Researcher: The surface in question is a patch of strands and adjoining loops on a bacterial DUF2283 domain-containing protein, covered by an antibody Fv.

The target sequence is: MKVHFDEKLDALYFHLDDSKIVESEEIQPGIIFDFNDQNQVVGIEIIQVRTRIPHANFKKIELEVS

The starting VH and VL are: VH: QVQLVESGGGLVQPGGSLRLSCAASGFTFSKKLMSWVRQAPGKGLEWVSAISGRSGAPYYADSVKGRFTISRDNSKNTLYLQMNSLRAEDTAVYYCARSLILSLLSQDFDVWGQGTLVTVSS VL: QSALTQPASVSGSPGQSITISCTGTSSNIGAGDFVSWYQQHPGKAPKLMIYGVNDRPSGVSNRFSGSKSGNTASLTISGLQAGDEADYYCSSGTLGGPLAVFGTGTKVEIK

Backbone model:
């Protein structure tokens, strides 16, 4: 899984799988799913991130694996 | 059956204004990121502006920022481009385009309209 | 503002294969696998031929294929046919920049 934040576009991208994306849909305001041909989510995009999380520090991300 | 139809092009003087419309049909318009892409006569393609589906987040090329305003009316399945302070270099065919994949690193335009001509001339 | 660099023209004979190059930077083509190719016949809107470097939309012939190495993407047209005569544009997104940047365009000619 790859996580990418573009500060200028204020957008966060989660790459979940490498299978071919055939369609993207904004399922809720500012939340976009990328689908493969089996209707599985292979990517997630969040836009206008600072509006949602106004004090978040995306230069410091903590990953916890239990 | 998926269709985009642009309108509103014409002749306008430098400094003038023009509003383009794009009527969409055959898909769920509110779920898709939409763009304007232009092509000056005899030249290549240039991305102008985009707007997200439900949130309506706008994005602009530097060449048009502050002069152009993209908007959408999801109840009418219509995309708009308000163009102000027009210049000769804005002369182009303006295409409405739909993104297949919404990645802010790439816009894969799978559906295009036939374009509407904007001519900015004295 | 910077266009991706393509040759002005490429020519080939019917049945041959040709390759069109598209060179950008590490901030666009080199940033990810989000390269697209468009075909445009005179007076017509562009048509998406390739996305995601080498994925074809439904209805696009498998004679069209793409690849990428570093900051250079390529479109290959095999079995060249008269209907392939057109202008071809590559495109990519940009890190922290415009959502799409297009190439300078390549005219494909059948001799």
């Amino acid at each position: 899984m790859k996580v990418h934040f573009d500060e200028k576009l204020d957008a966060l991208y989660f790459h979940l799988d490498d299978s071919k994306i055939v369609e993207s849909e904004e399922i809720q305001p500012g939340i976009i799913f990328d689908f493969n041909d089996q209707n599985q989510v292979v990517g997630i995009e969040i836009i206008q991130v600072r509006t949602r999380i106004p004090h978040a520090n995306f230069k410091k991300i903590e990953l916890e694996v239990s | 059956q998926v269709q985009l139809v642009e309108s509103g092009g014409g002749l306008v003087q430098p400094g003038g204004s023009l509003r383009l419309s794009c009527a969409a049909s055959g898909f769920t318009f509110s779920k898709k990121l939409m763009s304007w892409v232009r092509q000056a006569p005899g030249k290549g393609l240039e991305w102008v502006s985009a707007i997200s589906g439900r949130s309506g987040a706008p994005y602009y090329a530097d060449s048009v920022k502050g002069r152009f305003t993209i908007s959408r009316d999801n109840s009418k399945n219509t995309l708009y481009l308000q163009m102000n302070s027009l210049r000769a270099e804005d002369t182009a065919v303006y295409y409405c385009a739909r993104s297949l994949i919404l990645s802010l690193l790439s816009q894969d335009f799978d559906v295009w309209g036939q374009g509407t001509l904007v001519t900015v001339s004295s | 503002q910077s266009a991706l660099t393509q040759p002005a023209s490429v020519s080939g004979s019917p049945g041959q294969s040709i390759t069109i190059s598209c060179t950008g930077t590490s901030s666009n083509i080199g940033a990810g696998d989000f390269v697209s190719w468009y075909q445009q016949h005179p007076g017509k809107a562009p048509k998406l031929m390739i996305y995601g470097v080498n994925d074809r939309p439904s209805g696009v012939s498998n004679r069209f294929s793409g690849s990428k190495s570093g900051n250079t993407a390529s479109l290959t047209i095999s079995g060249l046919q008269a209907g392939d005569e057109a202008d071809y544009y590559c495109s990519s997104g940009t890190l922290g920049g415009p959502l799409a940047v297009f190439g300078t365009g390549t005219k494909v000619e059948i001799k």

How do they meet?

Modeller: All structures and binding changes here come from computation, with no laboratory measurement. Numbering runs sequentially along each chain. VH loops follow the target's exposed stretch from I21 to P29, hydrogen bonding with S24 and E26 and reaching across to L9 and I47. VL lies against target K20 and the loop around K8.

Researcher: Is the VH L104K mutant predicted to be a poorer binder than the starting design?

Modeller: No, a better one, and it becomes the parent sequence. This CDR-H3 leucine rests on target L9 and I47, whereas lysine lies against H4 and Y13 and makes a backbone hydrogen bond to E45. VH L105 picks up L9 and A11, so the gain may reflect a better-seated loop.

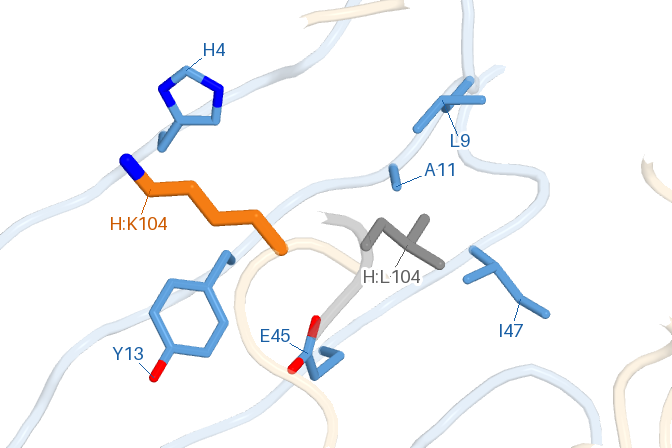
VH L104K near target H4, L9, Y13, E45 and I47, with the old side chain gray, the new one orange and target residues blue. Dashes in these pictures mark polar contacts in a single prediction; the discussion ignores those that don't recur across predictions.

Researcher: Does VH G53H/L105V with VL G96P weaken predicted binding?

Modeller: Yes, greatly, and no reliable pose emerges. In the parent sequence, both glycines bond through their backbones, VH G53 to target E26 and VL G96 to D6, while VH L105 covers L9, A11 and I47. Histidine adds bulk, valine shortens reach and proline lacks a backbone NH, so any could be responsible.

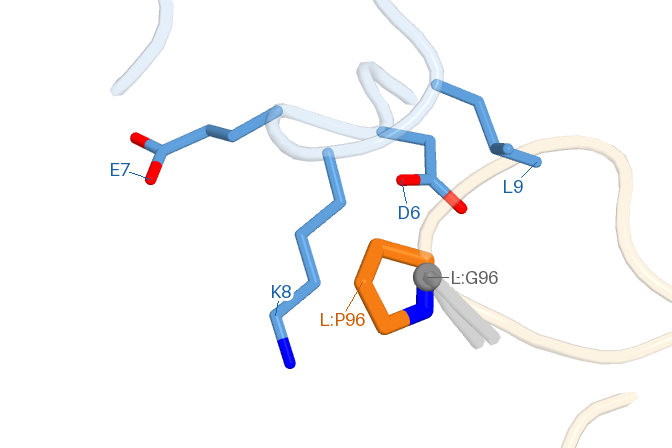
VL G96P, overlaid on the parent pose, near target D6, K8 and L9.

Researcher: Would VL D55Y leave the Fv binding any differently?

Modeller: Essentially no differently in the prediction, so the aspartate stays. Both side chains lie against target K20, suggesting that this CDR-L2 contact does not require a negative charge.

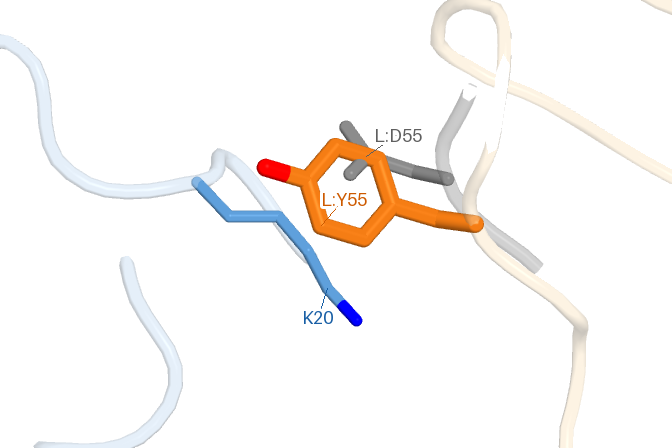
VL D55Y beside target K20.

Researcher: Does VH K31N/R54D improve the modelled fit?

Modeller: No, predicted binding worsens. In CDR-H1, asparagine keeps the backbone bond to target E26 but loses lysine's salt bridge with E25. In CDR-H2, aspartate retains only P29, giving up arginine's contacts with E26 and Q28. Losing positive charge and adding an acid beside glutamates plausibly hurts, though the edits cannot be separated.

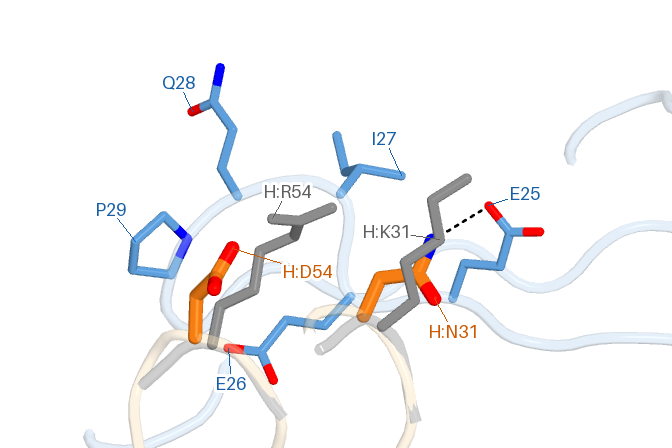
VH K31N/R54D near target E25, E26, Q28 and P29.

Researcher: Is VH I101Q expected to be a poorer binder than the parent sequence?

Modeller: Yes, a poorer one. Isoleucine spans target I21, V22 and E23, but glutamine touches only I21. VH K104 also loses H4 and VH L105 loses A11, hinting that this position helps seat the rest of CDR-H3.

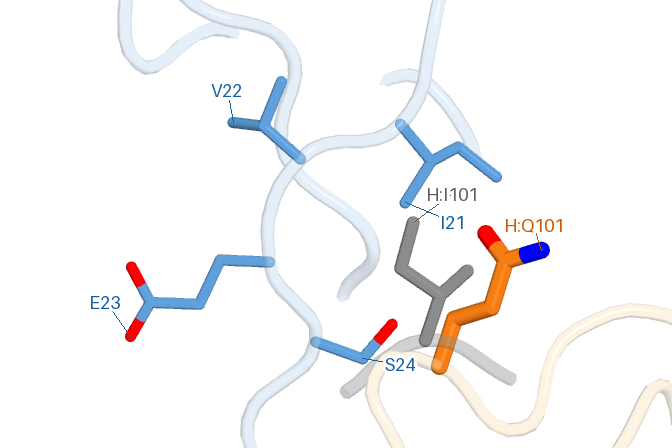
VH I101Q beside target I21, V22 and E23.

Researcher: Does VH K32S/S55E weaken binding in the model?

Modeller: Yes, severely, leaving no dependable pose. In the parent sequence, VH K32 forms a salt bridge with target E23 and bonds to the S24 backbone, while VH S55 bonds to E26. Removing a positive charge and placing glutamate beside glutamate could both be costly.

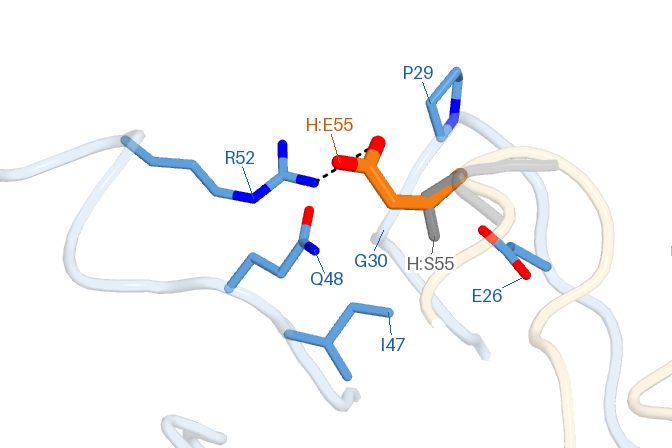
VH S55E near target E26, P29 and Q48.

Researcher: Would VH S55Y/L100H/L102H change how the Fv is predicted to bind?

Modeller: Yes, it is expected to bind far more weakly, with its placement uncertain. VH L100 and L102 normally hold target S24 through backbone bonds, and L102 also rests on I32. Histidines may disturb that arrangement, or tyrosine may crowd the space by E26 and P29.

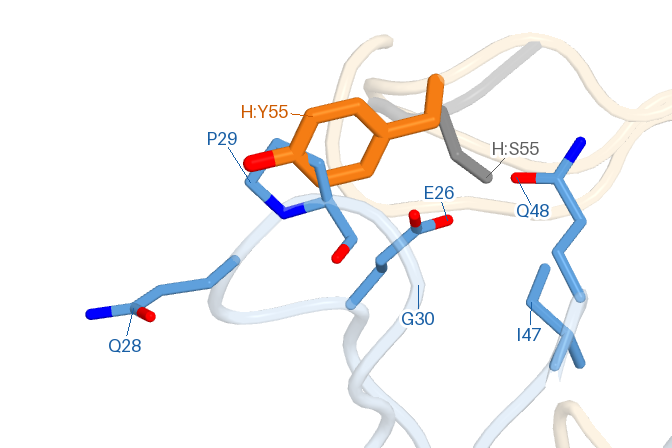
VH S55Y, overlaid on the parent pose, near target E26 and P29.

Researcher: Does VH L100R improve complementarity?

Modeller: No, computed binding worsens. Arginine keeps leucine's backbone pairing with target S24 and adds hydrogen bonds to the I21 and V22 backbone. However, VH L102 loses S24 and VH I101 loses V22, so the new bonds seem to come at the neighbours' expense.

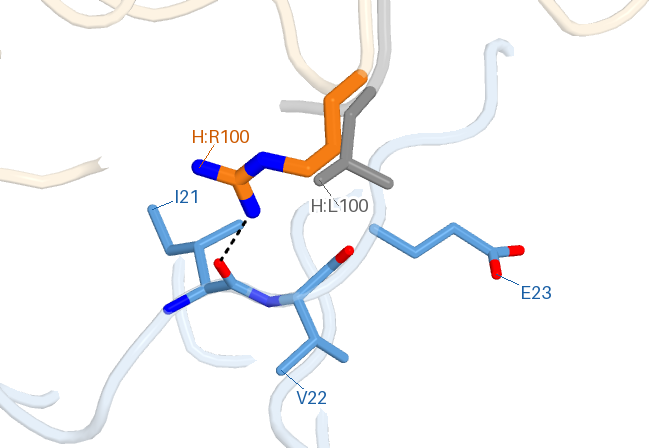
VH L100R beside target I21, V22 and E23.

Researcher: Is VL Y51D a poorer binder in the prediction?

Modeller: Yes, far poorer, and the complex cannot be placed with confidence. This framework tyrosine only grazes target K20, I21 and V22, so its contacts do not explain the drop. It might instead support the binder's own loops.

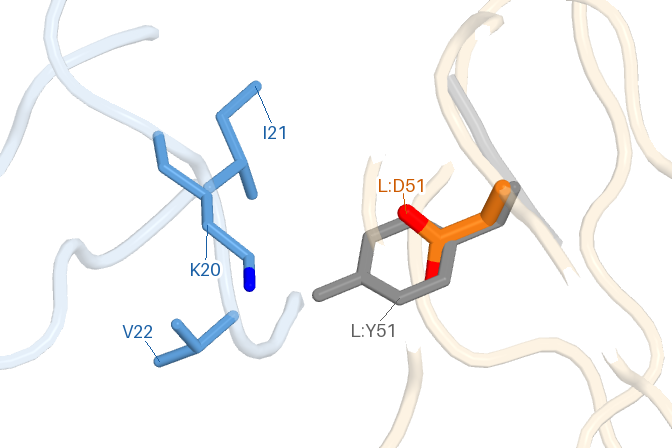
VL Y51D, overlaid on the parent pose, near target K20, I21 and V22.

Researcher: Does VH G53Y/I101L weaken predicted binding?

Modeller: Yes, sharply, with no trustworthy pose. Leucine changes the branching of the side chain on target I21 to E23, and tyrosine replaces the glycine bonded to E26. Both mutants enlarging VH G53 fare badly, which suggests limited room, but each carries other edits.

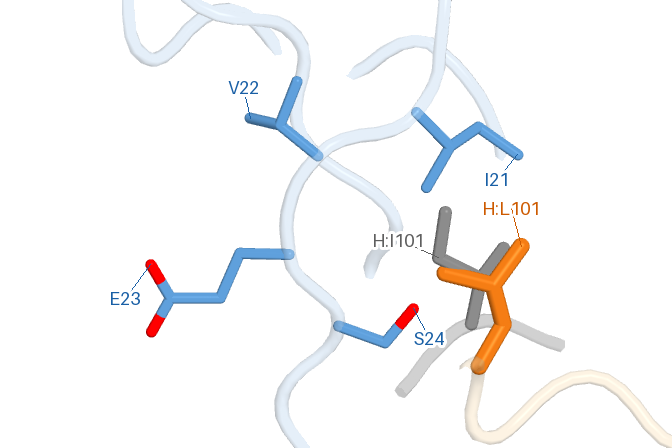
VH I101L beside target I21, V22 and E23.

Researcher: Would VH I101T/K104L bind any differently from the parent sequence?

Modeller: Yes, more weakly, by prediction. Threonine keeps only target I21. Leucine touches H4, D6, A11 and Y13 but lacks the lysine's backbone bond to E45, and VH L105 comes off L9 and A11. That fits the earlier preference for lysine, although threonine may contribute.

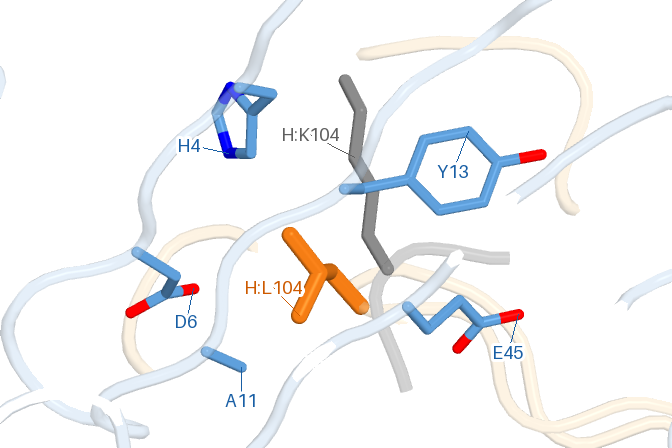
VH K104L among target H4, D6, A11, Y13 and E45.

Researcher: Does VH R54I/I101T/S103K improve the fit to the target?

Modeller: Yes, predicted binding improves greatly, and this becomes the parent sequence. Isoleucine at VH 54 keeps the backbone bond to target E26 and the packing on E26, Q28 and P29, so those contacts need no charge. Threonine holds I21 and V22, and VH 103 trades serine's backbone bond to E45 for lysine lying on Y13. The contacts do not clearly account for so large a gain.

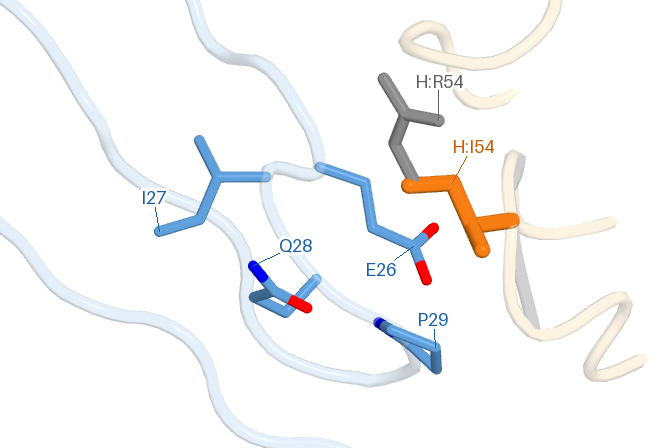
VH R54I against target E26, Q28 and P29.

Researcher: Is the VH K103S reversion modelled as a poorer binder?

Modeller: No, an equivalent one, and lysine stays. Serine merely brushes target Y13, I21 and E45, so lysine's packing on Y13 appears dispensable. The preceding gain therefore probably owes more to VH I54, T101 or both.

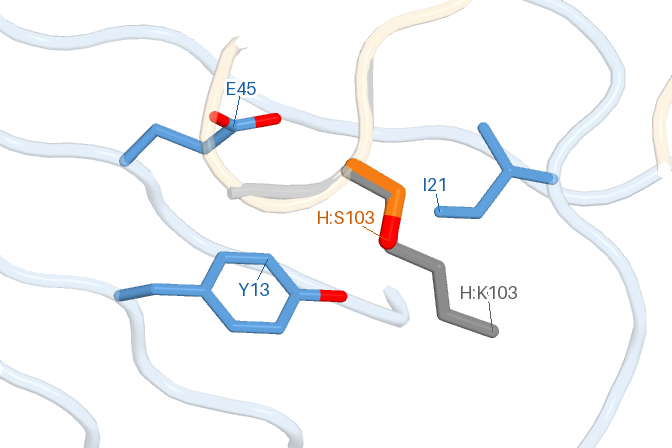
VH K103S near target Y13, I21 and E45.

Researcher: Does VL G97Y weaken binding?

Modeller: No, predicted binding looks unaffected, and glycine is kept. Tyrosine rests on target L9, which this CDR-L3 glycine hardly reaches. Other binder residues already cover L9, perhaps leaving little to gain.

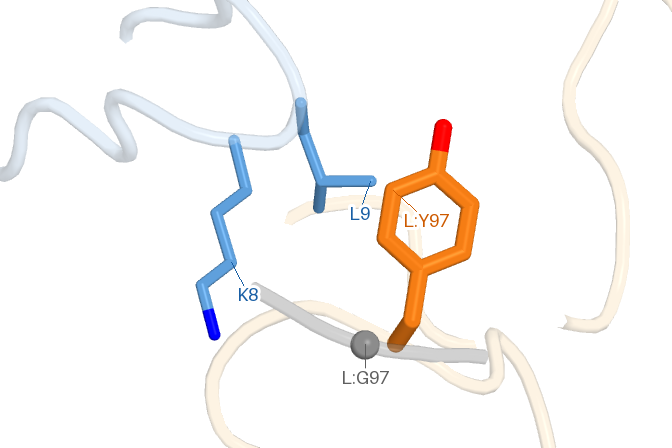
VL G97Y beside target K8 and L9.

Researcher: Would VH K103S/K104L alter the expected binding?

Modeller: Yes, it is predicted to be much weaker. Serine bonds to target E45 through its backbone, while leucine leaves H4, Y13 and E45 for L9, A11 and I47, apparently displacing VH L105 from L9 and A11. Since K103S alone is neutral, losing VH K104 is the likely cause, possibly compounded by losing both lysines.

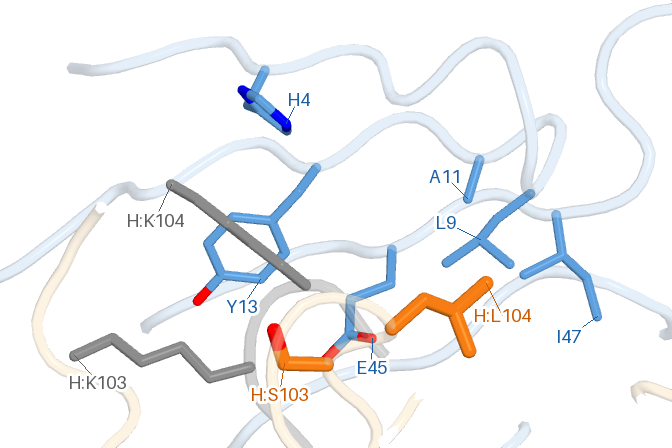
VH K103S/K104L among target H4, L9, A11, Y13, E45 and I47.

Researcher: Does VH L105Q improve complementarity in the model?

Modeller: No, predicted binding worsens. Glutamine keeps target A11 and I47 and bonds to E45 with its side chain, but loses leucine's L9 contact and backbone bond to E45. An amide probably suits this hydrophobic patch less well.

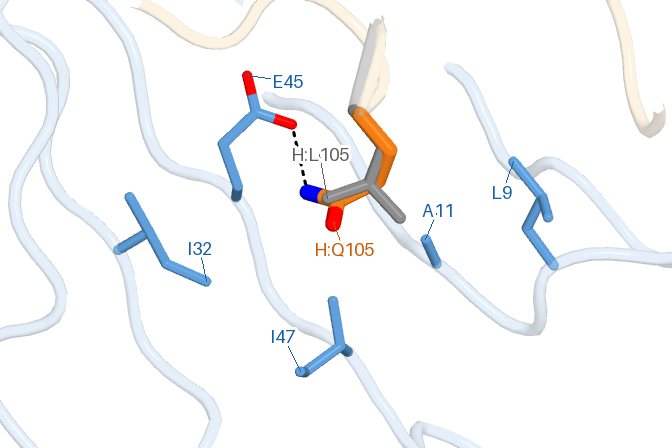
VH L105Q near target L9, A11, E45 and I47.

Researcher: Is VH S55A/Q107I predicted to be a poorer binder?

Modeller: No, a better one, making it the parent sequence. Alanine gives up serine's side-chain bond to target E26 but keeps the backbone bond and the P29 contact. Neither residue at VH 107 steadily touches the target, though VH L102 gains E45. The effect may be indirect, and neither edit can be credited alone.

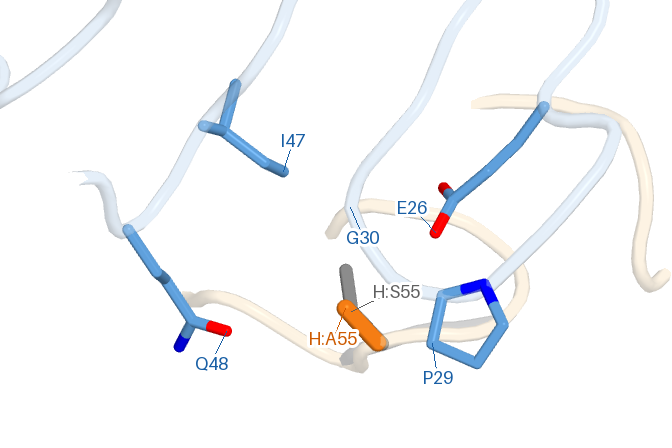
VH S55A beside target E26 and P29.

Researcher: Does VH I54R with VL L99R weaken computed binding?

Modeller: Yes, drastically, and no convincing pose remains. The parent sequence has VH I54 on target E26, Q28 and P29, and VL L99 on L9. Earlier designs dock with arginine at VH 54, so charge beside hydrophobic L9 is suspect, but both edits may matter.

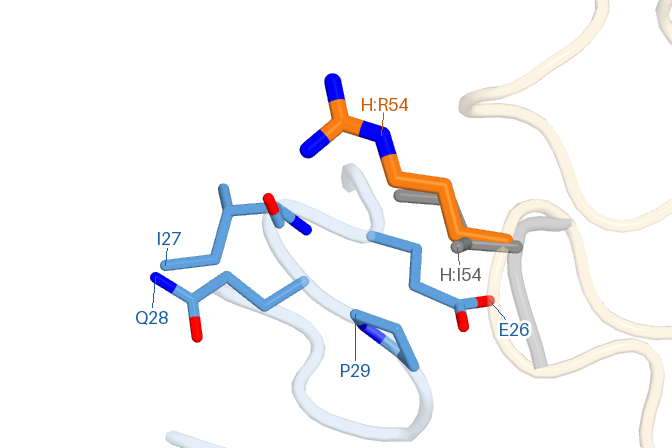
VH I54R, overlaid on the parent pose, near target E26, Q28 and P29.

Researcher: Which design comes out best overall?

Modeller: The one carrying VH R54I/S55A/I101T/S103K/L104K/Q107I, with VL unchanged. It has a confidently modelled interface and is predicted to bind far better than the start.

Its sequences are: VH: QVQLVESGGGLVQPGGSLRLSCAASGFTFSKKLMSWVRQAPGKGLEWVSAISGIAGAPYYADSVKGRFTISRDNSKNTLYLQMNSLRAEDTAVYYCARSLTLKKLSIDFDVWGQGTLVTVSS VL: QSALTQPASVSGSPGQSITISCTGTSSNIGAGDFVSWYQQHPGKAPKLMIYGVNDRPSGVSNRFSGSKSGNTASLTISGLQAGDEADYYCSSGTLGGPLAVFGTGTKVEIK

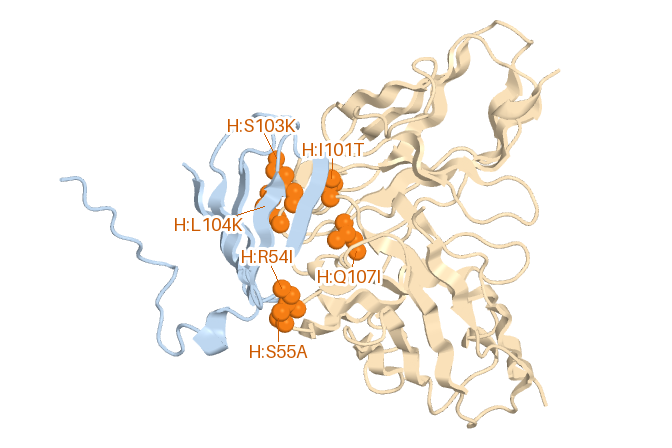
The final complex, with the target pale blue, the binder pale orange and side chains that differ from the start as orange spheres.

Researcher: What does this target want from a binder?

Modeller: The predictions favor backbone hydrogen bonds along target S24 and E26, supplied by VH 31, 53 to 55, 100 and 102, with VH K32 and K31 pairing with E23 and E25. On the neighbouring strands, the clearest preferences are lysine at VH 104, against H4 and Y13, and leucine at VH 105, over L9, A11 and I47.

With less certainty, they favor isoleucine at VH 54, small residues at VH 53 and 55, a compact branched side chain at VH 101, and leucine at VH 102 and VL 99. VH 103, VL 55 and VL 97 tolerate the alternatives tried. The predictions argue against acids beside the target's glutamates, glutamine at VH 101 or 105, arginine at VH 100, and aspartate in place of VL Y51.